Antibody substitutions against a BlaI/MecI/CopY family regulator

The target is a BlaI/MecI/CopY family transcriptional regulator from Gammaproteobacteria.

Target sequence: MSQGRRKGVLAGLTQREQQVLDILYQHGESTSTEVQQLLGNDLSNATVRTILRTLEAKGYVGHSGESSRYLYFPTKDRKLLAKKMFDKLVNTFFSGSTIDAVTTFIDQDSDRIEQAEMERLVSLIEQSKQRSKE

Starting antibody Fv, with heavy chain (HC) and light chain (LC) each numbered sequentially: VH: EVQLLESGGGLVQPGGSLRLSCAASGFTFSKYVMSWVRQAPGKGLEWVSAISGIDGSTYYADSVKGRFTISRDNSKNTLYLQMNSLRAEDTAVYYCVKNQGKYGPKSSVRGDSWGRGTTVTVSS VL: QSVLTQPPSVSEAPGQRVTIACSGSSSNIGLYLVSWYQQLPGKAPTLLIYYDDERASGVSDRFSGSKSGTSASLAISGLQSEDEADYYCAAYDSILSRAVFGGGTKVTVL

The two are predicted to dock like this:
Amino acid sequence: MSQGRRKGVLAGLTQREQQVLDILYQHGESTSTEVQQLLGNDLSNATVRTILRTLEAKGYVGHSGESSRYLYFPTKDRKLLAKKMFDKLVNTFFSGSTIDAVTTFIDQDSDRIEQAEMERLVSLIEQSKQRSKE
Amino acid sequence: EVQLLESGGGLVQPGGSLRLSCAASGFTFSKYVMSWVRQAPGKGLEWVSAISGIDGSTYYADSVKGRFTISRDNSKNTLYLQMNSLRAEDTAVYYCVKNQGKYGPKSSVRGDSWGRGTTVTVSS
Amino acid sequence: QSVLTQPPSVSEAPGQRVTIACSGSSSNIGLYLVSWYQQLPGKAPTLLIYYDDERASGVSDRFSGSKSGTSASLAISGLQSEDEADYYCAAYDSILSRAVFGGGTKVTVL
Repeated sequence: MSQGRRKGVLAGLTQREQQVLDILYQHGESTSTEVQQLLGNDLSNATVRTILRTLEAKGYVGHSGESSRYLYFPTKDRKLLAKKMFDKLVNTFFSGSTIDAVTTFIDQDSDRIEQAEMERLVSLIEQSKQRSKE
Repeated sequence: EVQLLESGGGLVQPGGSLRLSCAASGFTFSKYVMSWVRQAPGKGLEWVSAISGIDGSTYYADSVKGRFTISRDNSKNTLYLQMNSLRAEDTAVYYCVKNQGKYGPKSSVRGDSWGRGTTVTVSS
Repeated sequence: QSVLTQPPSVSEAPGQRVTIACSGSSSNIGLYLVSWYQQLPGKAPTLLIYYDDERASGVSDRFSGSKSGTSASLAISGLQSEDEADYYCAAYDSILSRAVFGGGTKVTVL
């Protein structure tokens, strides 16, 4: 049985489409020539423009500068996209339990988490609790 | 008509703090990169910080990292710069800048509207 | 030393043409779009040129921008007394990960 192309925030992107989108988040709004150069000139400018137009059609990218040079920019809040991907992962592999997912990852990576990063996490949790009281 | 009005400048001792504000009107504030640019007396322009509208991503010059915090309140059309641990070399006129672009620090090269600036003096 | 190098001053007689060089590198002008700003005495800067060579709204066609390699240039033709100002180039720099300005050029009308 074929469903065809799946609808989703990031689920329907090719590796090249994701790579181009990542460039726009990392480097800010860019021309197709800038994107091409940041990819190491592995792709033609025409191929880069096609990827950018596809991302635009999928709702991830917009452009400005209509007359001579388009500047492409991401249109979605990166944090909201990351949350949607995380929620999908939690639903798929942890039966919707965010606590199970976070616990699993912390248990598996505990020796890679520096003490300073742990203190930062505790601090962010305390800040969140304080702001919700306001 | 785009209008940007800075406030919060003044005289402060080294190590002190100030918070600059910039009231914005005449455009959809939440869509554009906003930045701060400063100019020391008799000197050129120096980019200080920028903040993207869509997700609040922030960017800083090395000279101010860890001491300055840029923020925005899109519901109030207001840009802020919290300046801590001020030094004599932070003495300048600080300009609020609206940029043409929508995301990232590269937009800060296309500042199409500038406020009149607010003066910060760090002196004993 | 500014990342983008401009002459500190240039001067010419009224009606003449003046050019202002802005020298950069492959990490800035060589890769990214250049802007030019005019700062009249005692005033905030105003955008003159963006995208290397596009005039901002309301800017006279006496102002033109160009770029070659790692250098950019602003030209002012038909020089007038109201053109006396400081002029700054600006570009993004990928090594510094920020916008940078040239040191500025004071234009004097003789």

All structures and binding effects here are computer predictions, not measurements.

1. Is HC Y103->G + LC Y51->K expected to keep, gain or lose binding? It is likely to lose a great deal, and no reliable complex is predicted. In the template (the best design so far), HC Y103 in CDR-H3 rests against target Y25 and P74, while LC Y51 in CDR-L2 lies on target L71. Glycine removes one ring and lysine puts a positive charge near target R69, so either could be responsible.

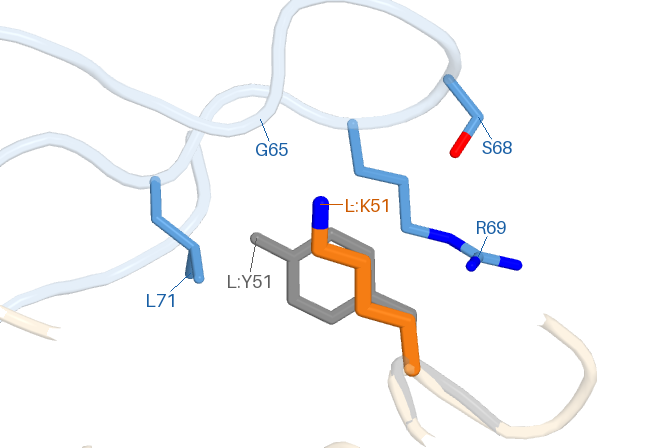
LC Y51->K laid onto the template's pose near target R69 and L71, with the old side chain gray, the new one orange and target residues blue. These views use one predicted model apiece and draw its polar contacts as dashes; some don't hold up in repeat predictions, and the text doesn't count them.

2. If we swap in HC D55->L + LC D53->E, does the antibody hold the target any differently? Yes, its predicted hold weakens sharply, with no dependable pose. HC D55 in CDR-H2 sits against target D77, and LC D53 forms a salt bridge with target R69. Leucine removes a like-charge pairing but may suit this polar patch poorly, while the longer glutamate may misalign the bridge.

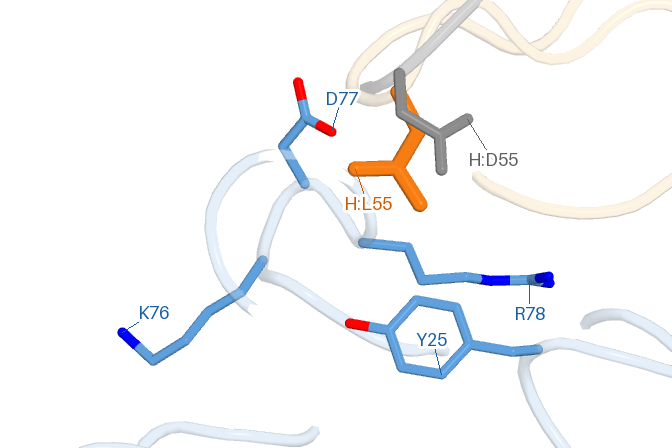
HC D55->L laid onto the template's pose, with target Y25, K76, D77 and R78.

3. Should I expect HC Y103->M + HC K106->L to boost binding? No, expect a steep decline, with no convincing complex. HC K106 hydrogen-bonds to target S30 and the backbone of target H27 and E29, and pairs with target E34. Leucine's side chain can make no such bonds, and methionine lacks the flat ring that covers target Y25 and P74.

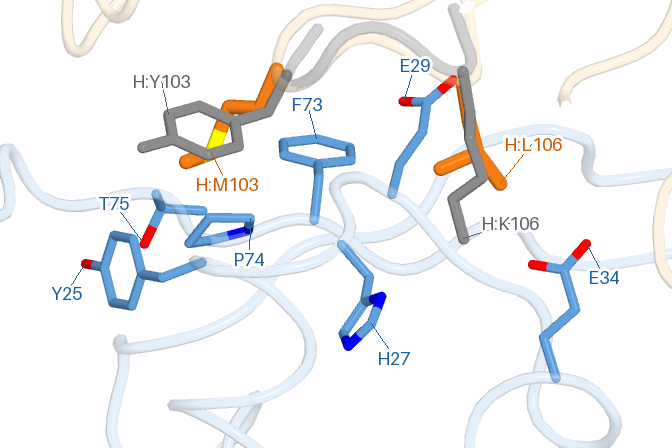
HC Y103->M and HC K106->L laid onto the template's pose, with target Y25, H27, E29, E34 and P74.

4. Does LC L31->I + LC Y32->F still hold the target as well as before? Yes, and it is predicted to hold better. In CDR-L1, isoleucine keeps the contact with target Q37, while phenylalanine stays on target E34 and adds target L38, a plausible partner for a less polar ring. Elsewhere, LC Y92 gains a hydrogen bond to target H27, HC P105 settles against that histidine, and HC I54 reaches target F73. Both substitutions enter the template.

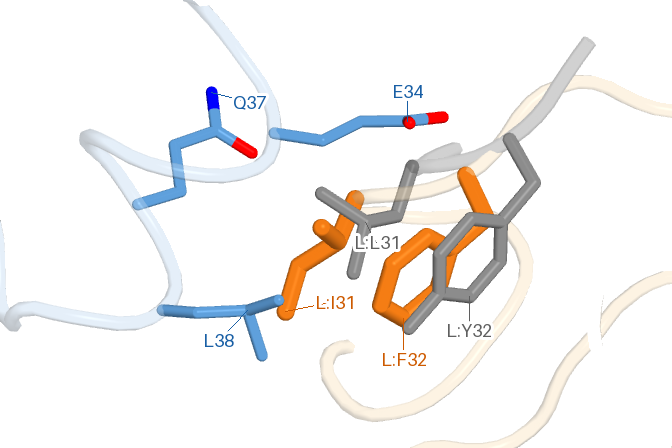
LC L31->I and LC Y32->F beside target E34, Q37 and L38.

5. Is LC G30->A + LC Y51->E likely to keep, gain or lose binding? It is likely to keep it, and the template stays unchanged. Alanine gives up a faint contact with target Q37. Glutamate only grazes target R69, losing tyrosine's packing on target R69 and L71 and its backbone hydrogen bond. A new backbone bond between HC K106 and target H27 may compensate, but the ring at LC 51 appears dispensable.

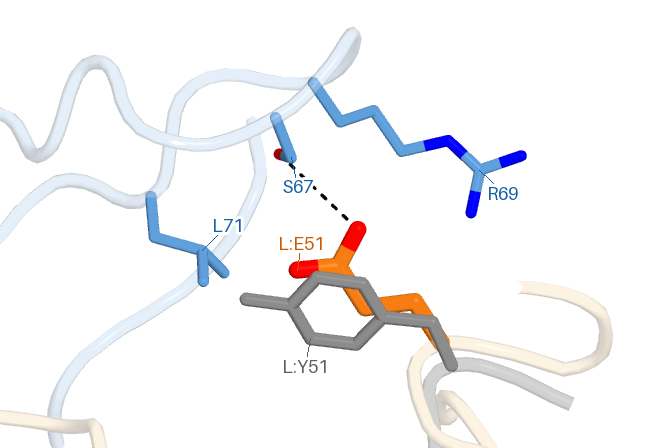
LC Y51->E with target S67, R69 and L71.

6. With HC S57->Q + HC K106->Y swapped in, does the hold change? Yes, it is predicted to be far weaker, and the model finds no trustworthy pose. HC S57 only brushes target R78, whereas HC K106 bonds to target E29, S30 and E34. A rigid, bulky tyrosine may fit that polar site badly, though the larger residue at HC 57 could also contribute.

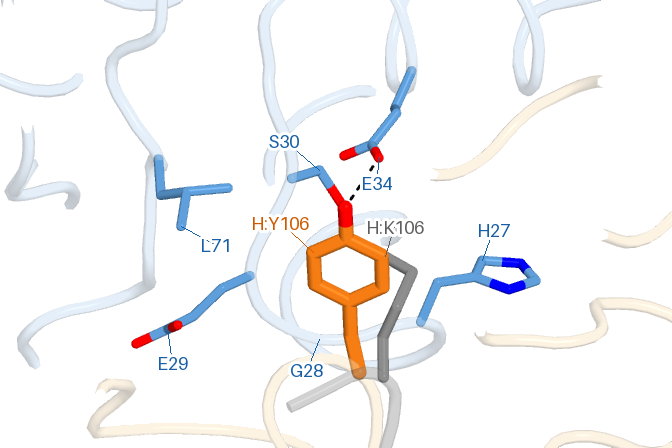
HC K106->Y with target H27, G28, E29, S30 and E34.

7. Should I expect a boost from HC G104->V + LC S94->D? No, expect a large drop, with no credible binding pose. Both original residues make only glancing contact, HC G104 with target G28 and LC S94 with target H27 and L38. Valine may restrict a backbone shape that glycine allows in CDR-H3, and aspartate would bring charge near a hydrophobic leucine.

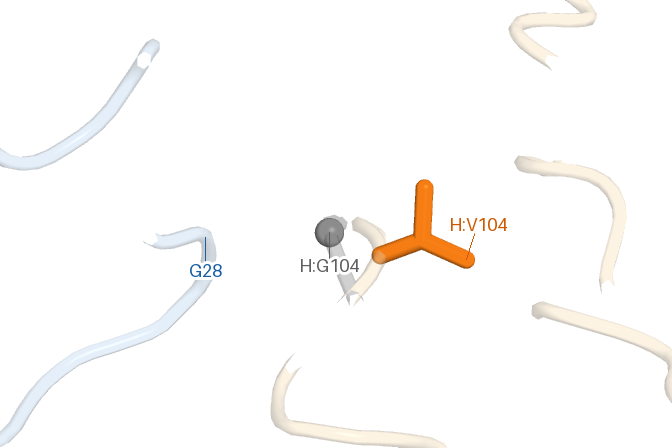
HC G104->V beside target G28.

8. Does HC Y103->K + LC Y92->F hold on as well as the template? No, it is predicted to hold far less well, and its placement is uncertain. Lysine replaces the ring on target Y25 and P74 with a flexible, charged chain. In CDR-L3, phenylalanine lacks the hydroxyl that presumably lets LC Y92 hydrogen-bond to target H27.

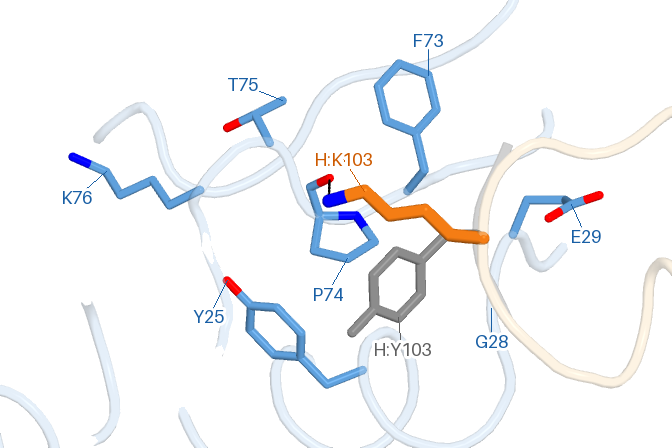
HC Y103->K with target Y25, E29, F73 and P74.

9. Would HC D55->G + HC P105->A be expected to keep, gain or lose binding? It is likely to lose binding. Glycine hardly reaches target D77 and drops aspartate's hydrogen bond to the backbone of target R78. Alanine loses proline's contact with target H27, although HC Y103 picks up target G28. As in mutant 2, removing the like charge brings no net benefit, perhaps because the aspartate also makes useful contacts.

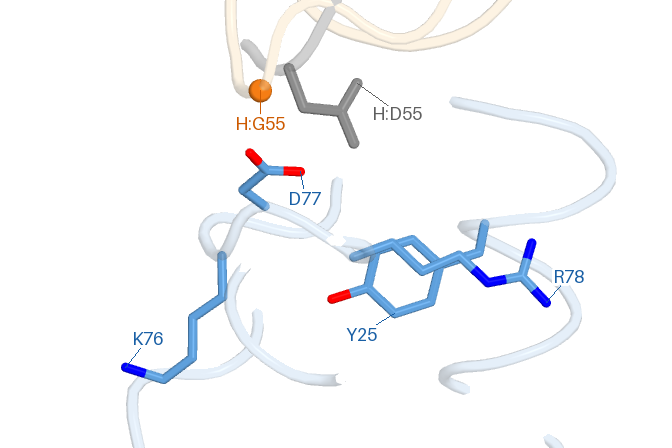
HC D55->G with target Y25, K76, D77 and R78.

10. If we swap in HC Y103->F + HC K106->R, is the hold any different? Yes, the modelled hold is weaker. Phenylalanine still covers target Y25 and P74 and adds target G28, but its backbone bond with target E29 disappears. Arginine keeps the bonds to target E29 and E34 and leans on target H27, yet loses the hydrogen bond to target S30. Preserving the ring and the charge is apparently not enough.

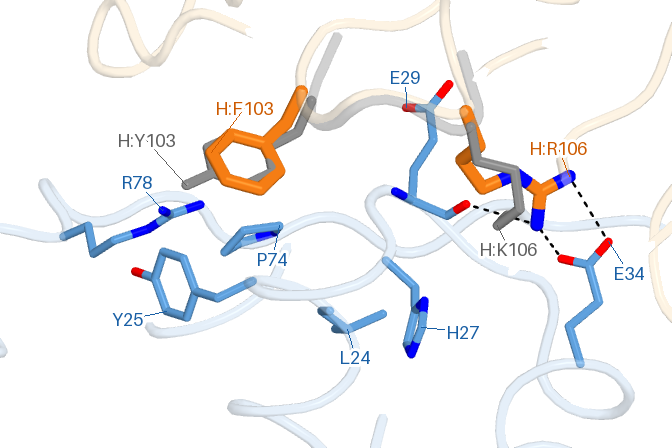
HC Y103->F and HC K106->R with target Y25, H27, E29, E34 and P74.

11. Should HC G101->L + HC Y103->F boost binding? No, expect a decline. This time phenylalanine keeps both the packing and the backbone bond. Leucine presses against target E29, which glycine only skimmed, and the salt bridge from HC R110 to that glutamate is lost. Leucine may crowd the charged pair, but the missing tyrosine hydroxyl, shared with mutant 10, could matter too.

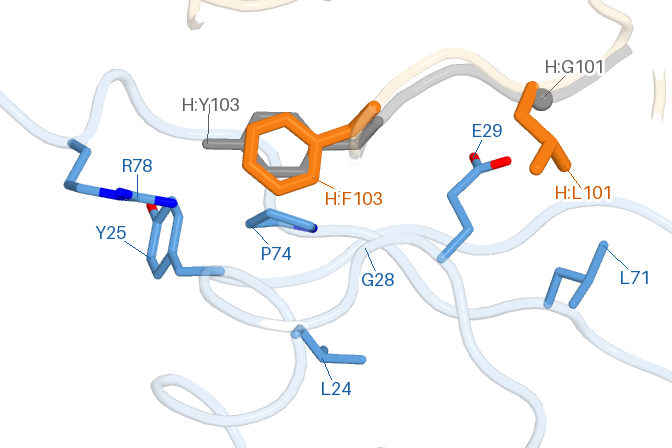
HC G101->L and HC Y103->F with target Y25, G28, E29 and P74.

12. Does LC E54->Q + LC Y92->V still hold on as well? No, it is predicted to hold less well. Glutamine merely trades a faint contact with target R69 for one with target E66. Valine loses both the hydrogen bond and the packing on target H27, probably the greater cost. HC P105 also leaves target H27 and HC I54 leaves target F73, though HC Y103 gains a bond to target R78.

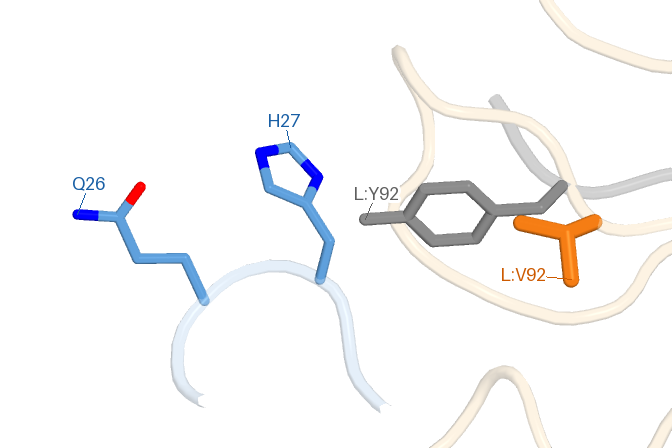
LC Y92->V with target Q26 and H27.

13. Is HC K102->P + HC G104->A expected to keep, gain or lose binding? A loss is likely. Proline stays on target F73 and alanine still skims target G28, but HC 102 and HC Y103 both lose their backbone hydrogen bonds to target E29. HC I54 also slips off target F73 and T75. Proline has no amide hydrogen and both substitutions stiffen the backbone, which may pull CDR-H3 out of alignment.

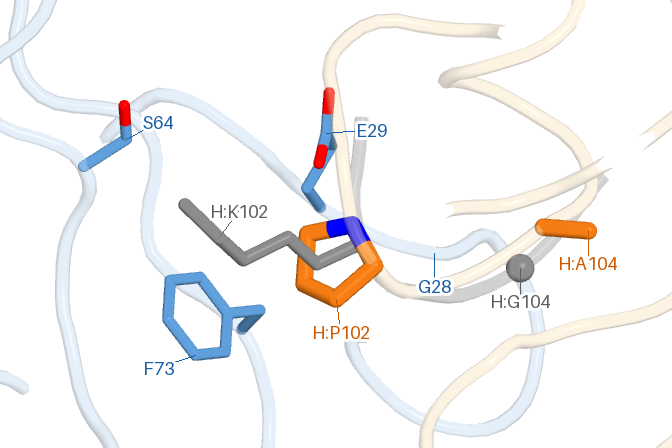
HC K102->P and HC G104->A with target G28, E29 and F73.

14. If we swap in HC K31->D + HC K106->Q, does the antibody hold on differently? Yes, it is predicted to hold better. Glutamine gives up the salt bridge with target E34, but keeps the hydrogen bonds to target E29 and S30 and adds a backbone bond with target H27. This site seems to value hydrogen-bond geometry above charge. HC 31 makes no lasting contact before or after, although its charge reversal may contribute. Both substitutions join the template.

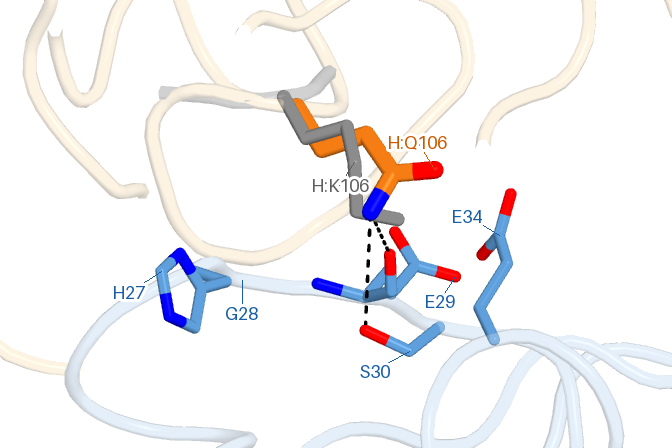
HC K106->Q with target H27, G28, E29, S30 and E34.

15. Should I expect HC S57->G + LC Y92->D to improve binding? No, expect a severe decline. Glycine loses a marginal contact with target R78, and the short aspartate scarcely reaches target H27, where tyrosine both packed and bonded. HC Q106 also loses its bonds to target E29 and S30, suggesting that the disturbance spreads into CDR-H3.

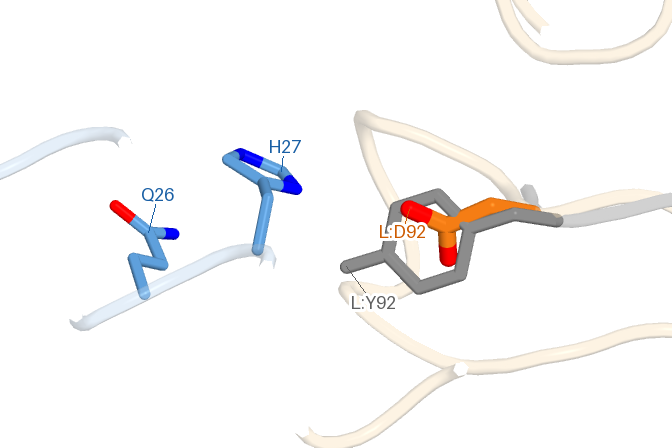
LC Y92->D with target Q26 and H27.

16. Does LC L33->D + LC R98->A hold the target as well as before? Yes, and the prediction is better still. Aspartate loses a backbone hydrogen bond to target E34 and sets a like charge beside it, while LC 98 has no stable contact either way. LC S97 gains a hydrogen bond to target Q26, but LC Y51 loses target L71 and its bond to target R69, and HC I54 loses target T75. These contacts do not readily explain the gain. Both substitutions are carried into the template.

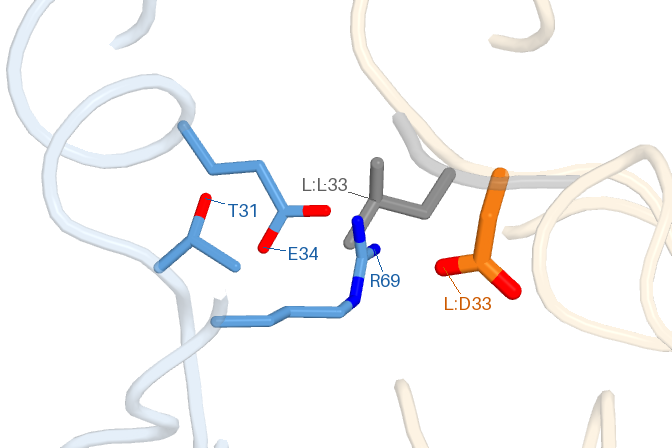
LC L33->D with target T31, E34 and R69.

17. Is LC G30->L + LC Y51->W likely to keep, gain or lose binding? It is likely to keep it, so the template stands. Leucine brushes target Q37 just as glycine did. The larger tryptophan stays on target R69 and regains target L71 without a net benefit, which agrees with the tolerance seen in mutant 5.

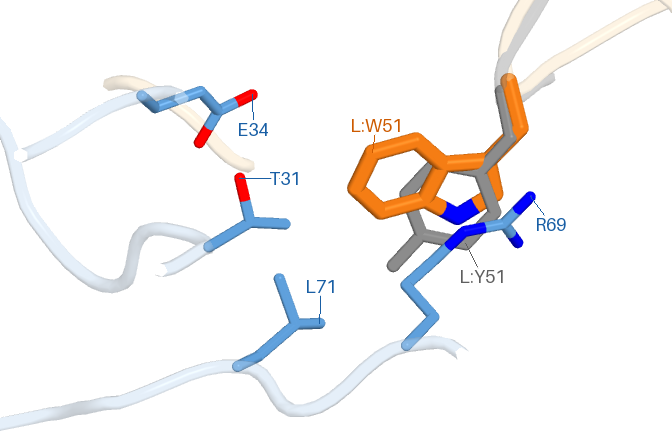
LC Y51->W with target T31, E34, R69 and L71.

The best design is mutant 16, which carries HC K31->D + HC K106->Q + LC L31->I + LC Y32->F + LC L33->D + LC R98->A. It is predicted to bind far better than the starting antibody, with moderate confidence in the modelled interface.

Final sequence: VH: EVQLLESGGGLVQPGGSLRLSCAASGFTFSDYVMSWVRQAPGKGLEWVSAISGIDGSTYYADSVKGRFTISRDNSKNTLYLQMNSLRAEDTAVYYCVKNQGKYGPQSSVRGDSWGRGTTVTVSS VL: QSVLTQPPSVSEAPGQRVTIACSGSSSNIGIFDVSWYQQLPGKAPTLLIYYDDERASGVSDRFSGSKSGTSASLAISGLQSEDEADYYCAAYDSILSAAVFGGGTKVTVL

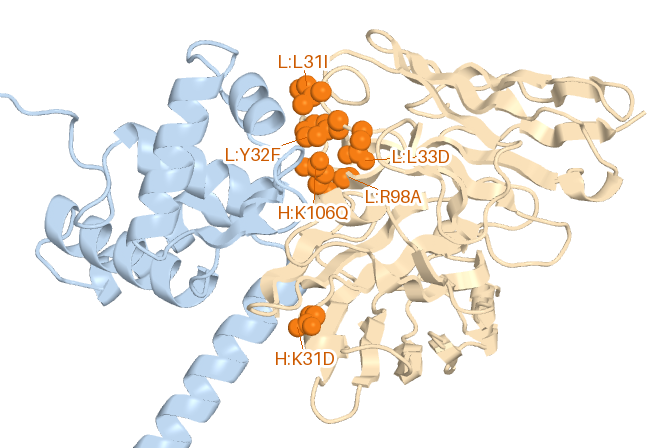
The whole final complex, with the target pale blue, the antibody pale orange and the side chains that differ from the start as orange spheres.

What does this target want from a binder? Substitutions came in pairs, so each preference is an inference. The predictions favor a CDR-H3 that hydrogen-bonds along target H27 to S30, using the backbones of HC K102 and Y103 and a neutral, polar glutamine at HC 106. They favor tyrosine at HC 103 over target Y25 and P74, and tyrosine at LC 92 alongside HC P105 on target H27. Hydrophobic LC I31 and F32 suit the helix bearing target E34, Q37 and L38, while HC I54 covers target F73 and HC D55 bonds to target R78. LC 30 and 51 look more forgiving.

The predictions argue against replacing either of those tyrosines, against leucine, tyrosine or arginine at HC 106, and against proline at HC 102 or added bulk at HC G101 and G104. They also discourage removing HC D55 merely because it neighbors another acid.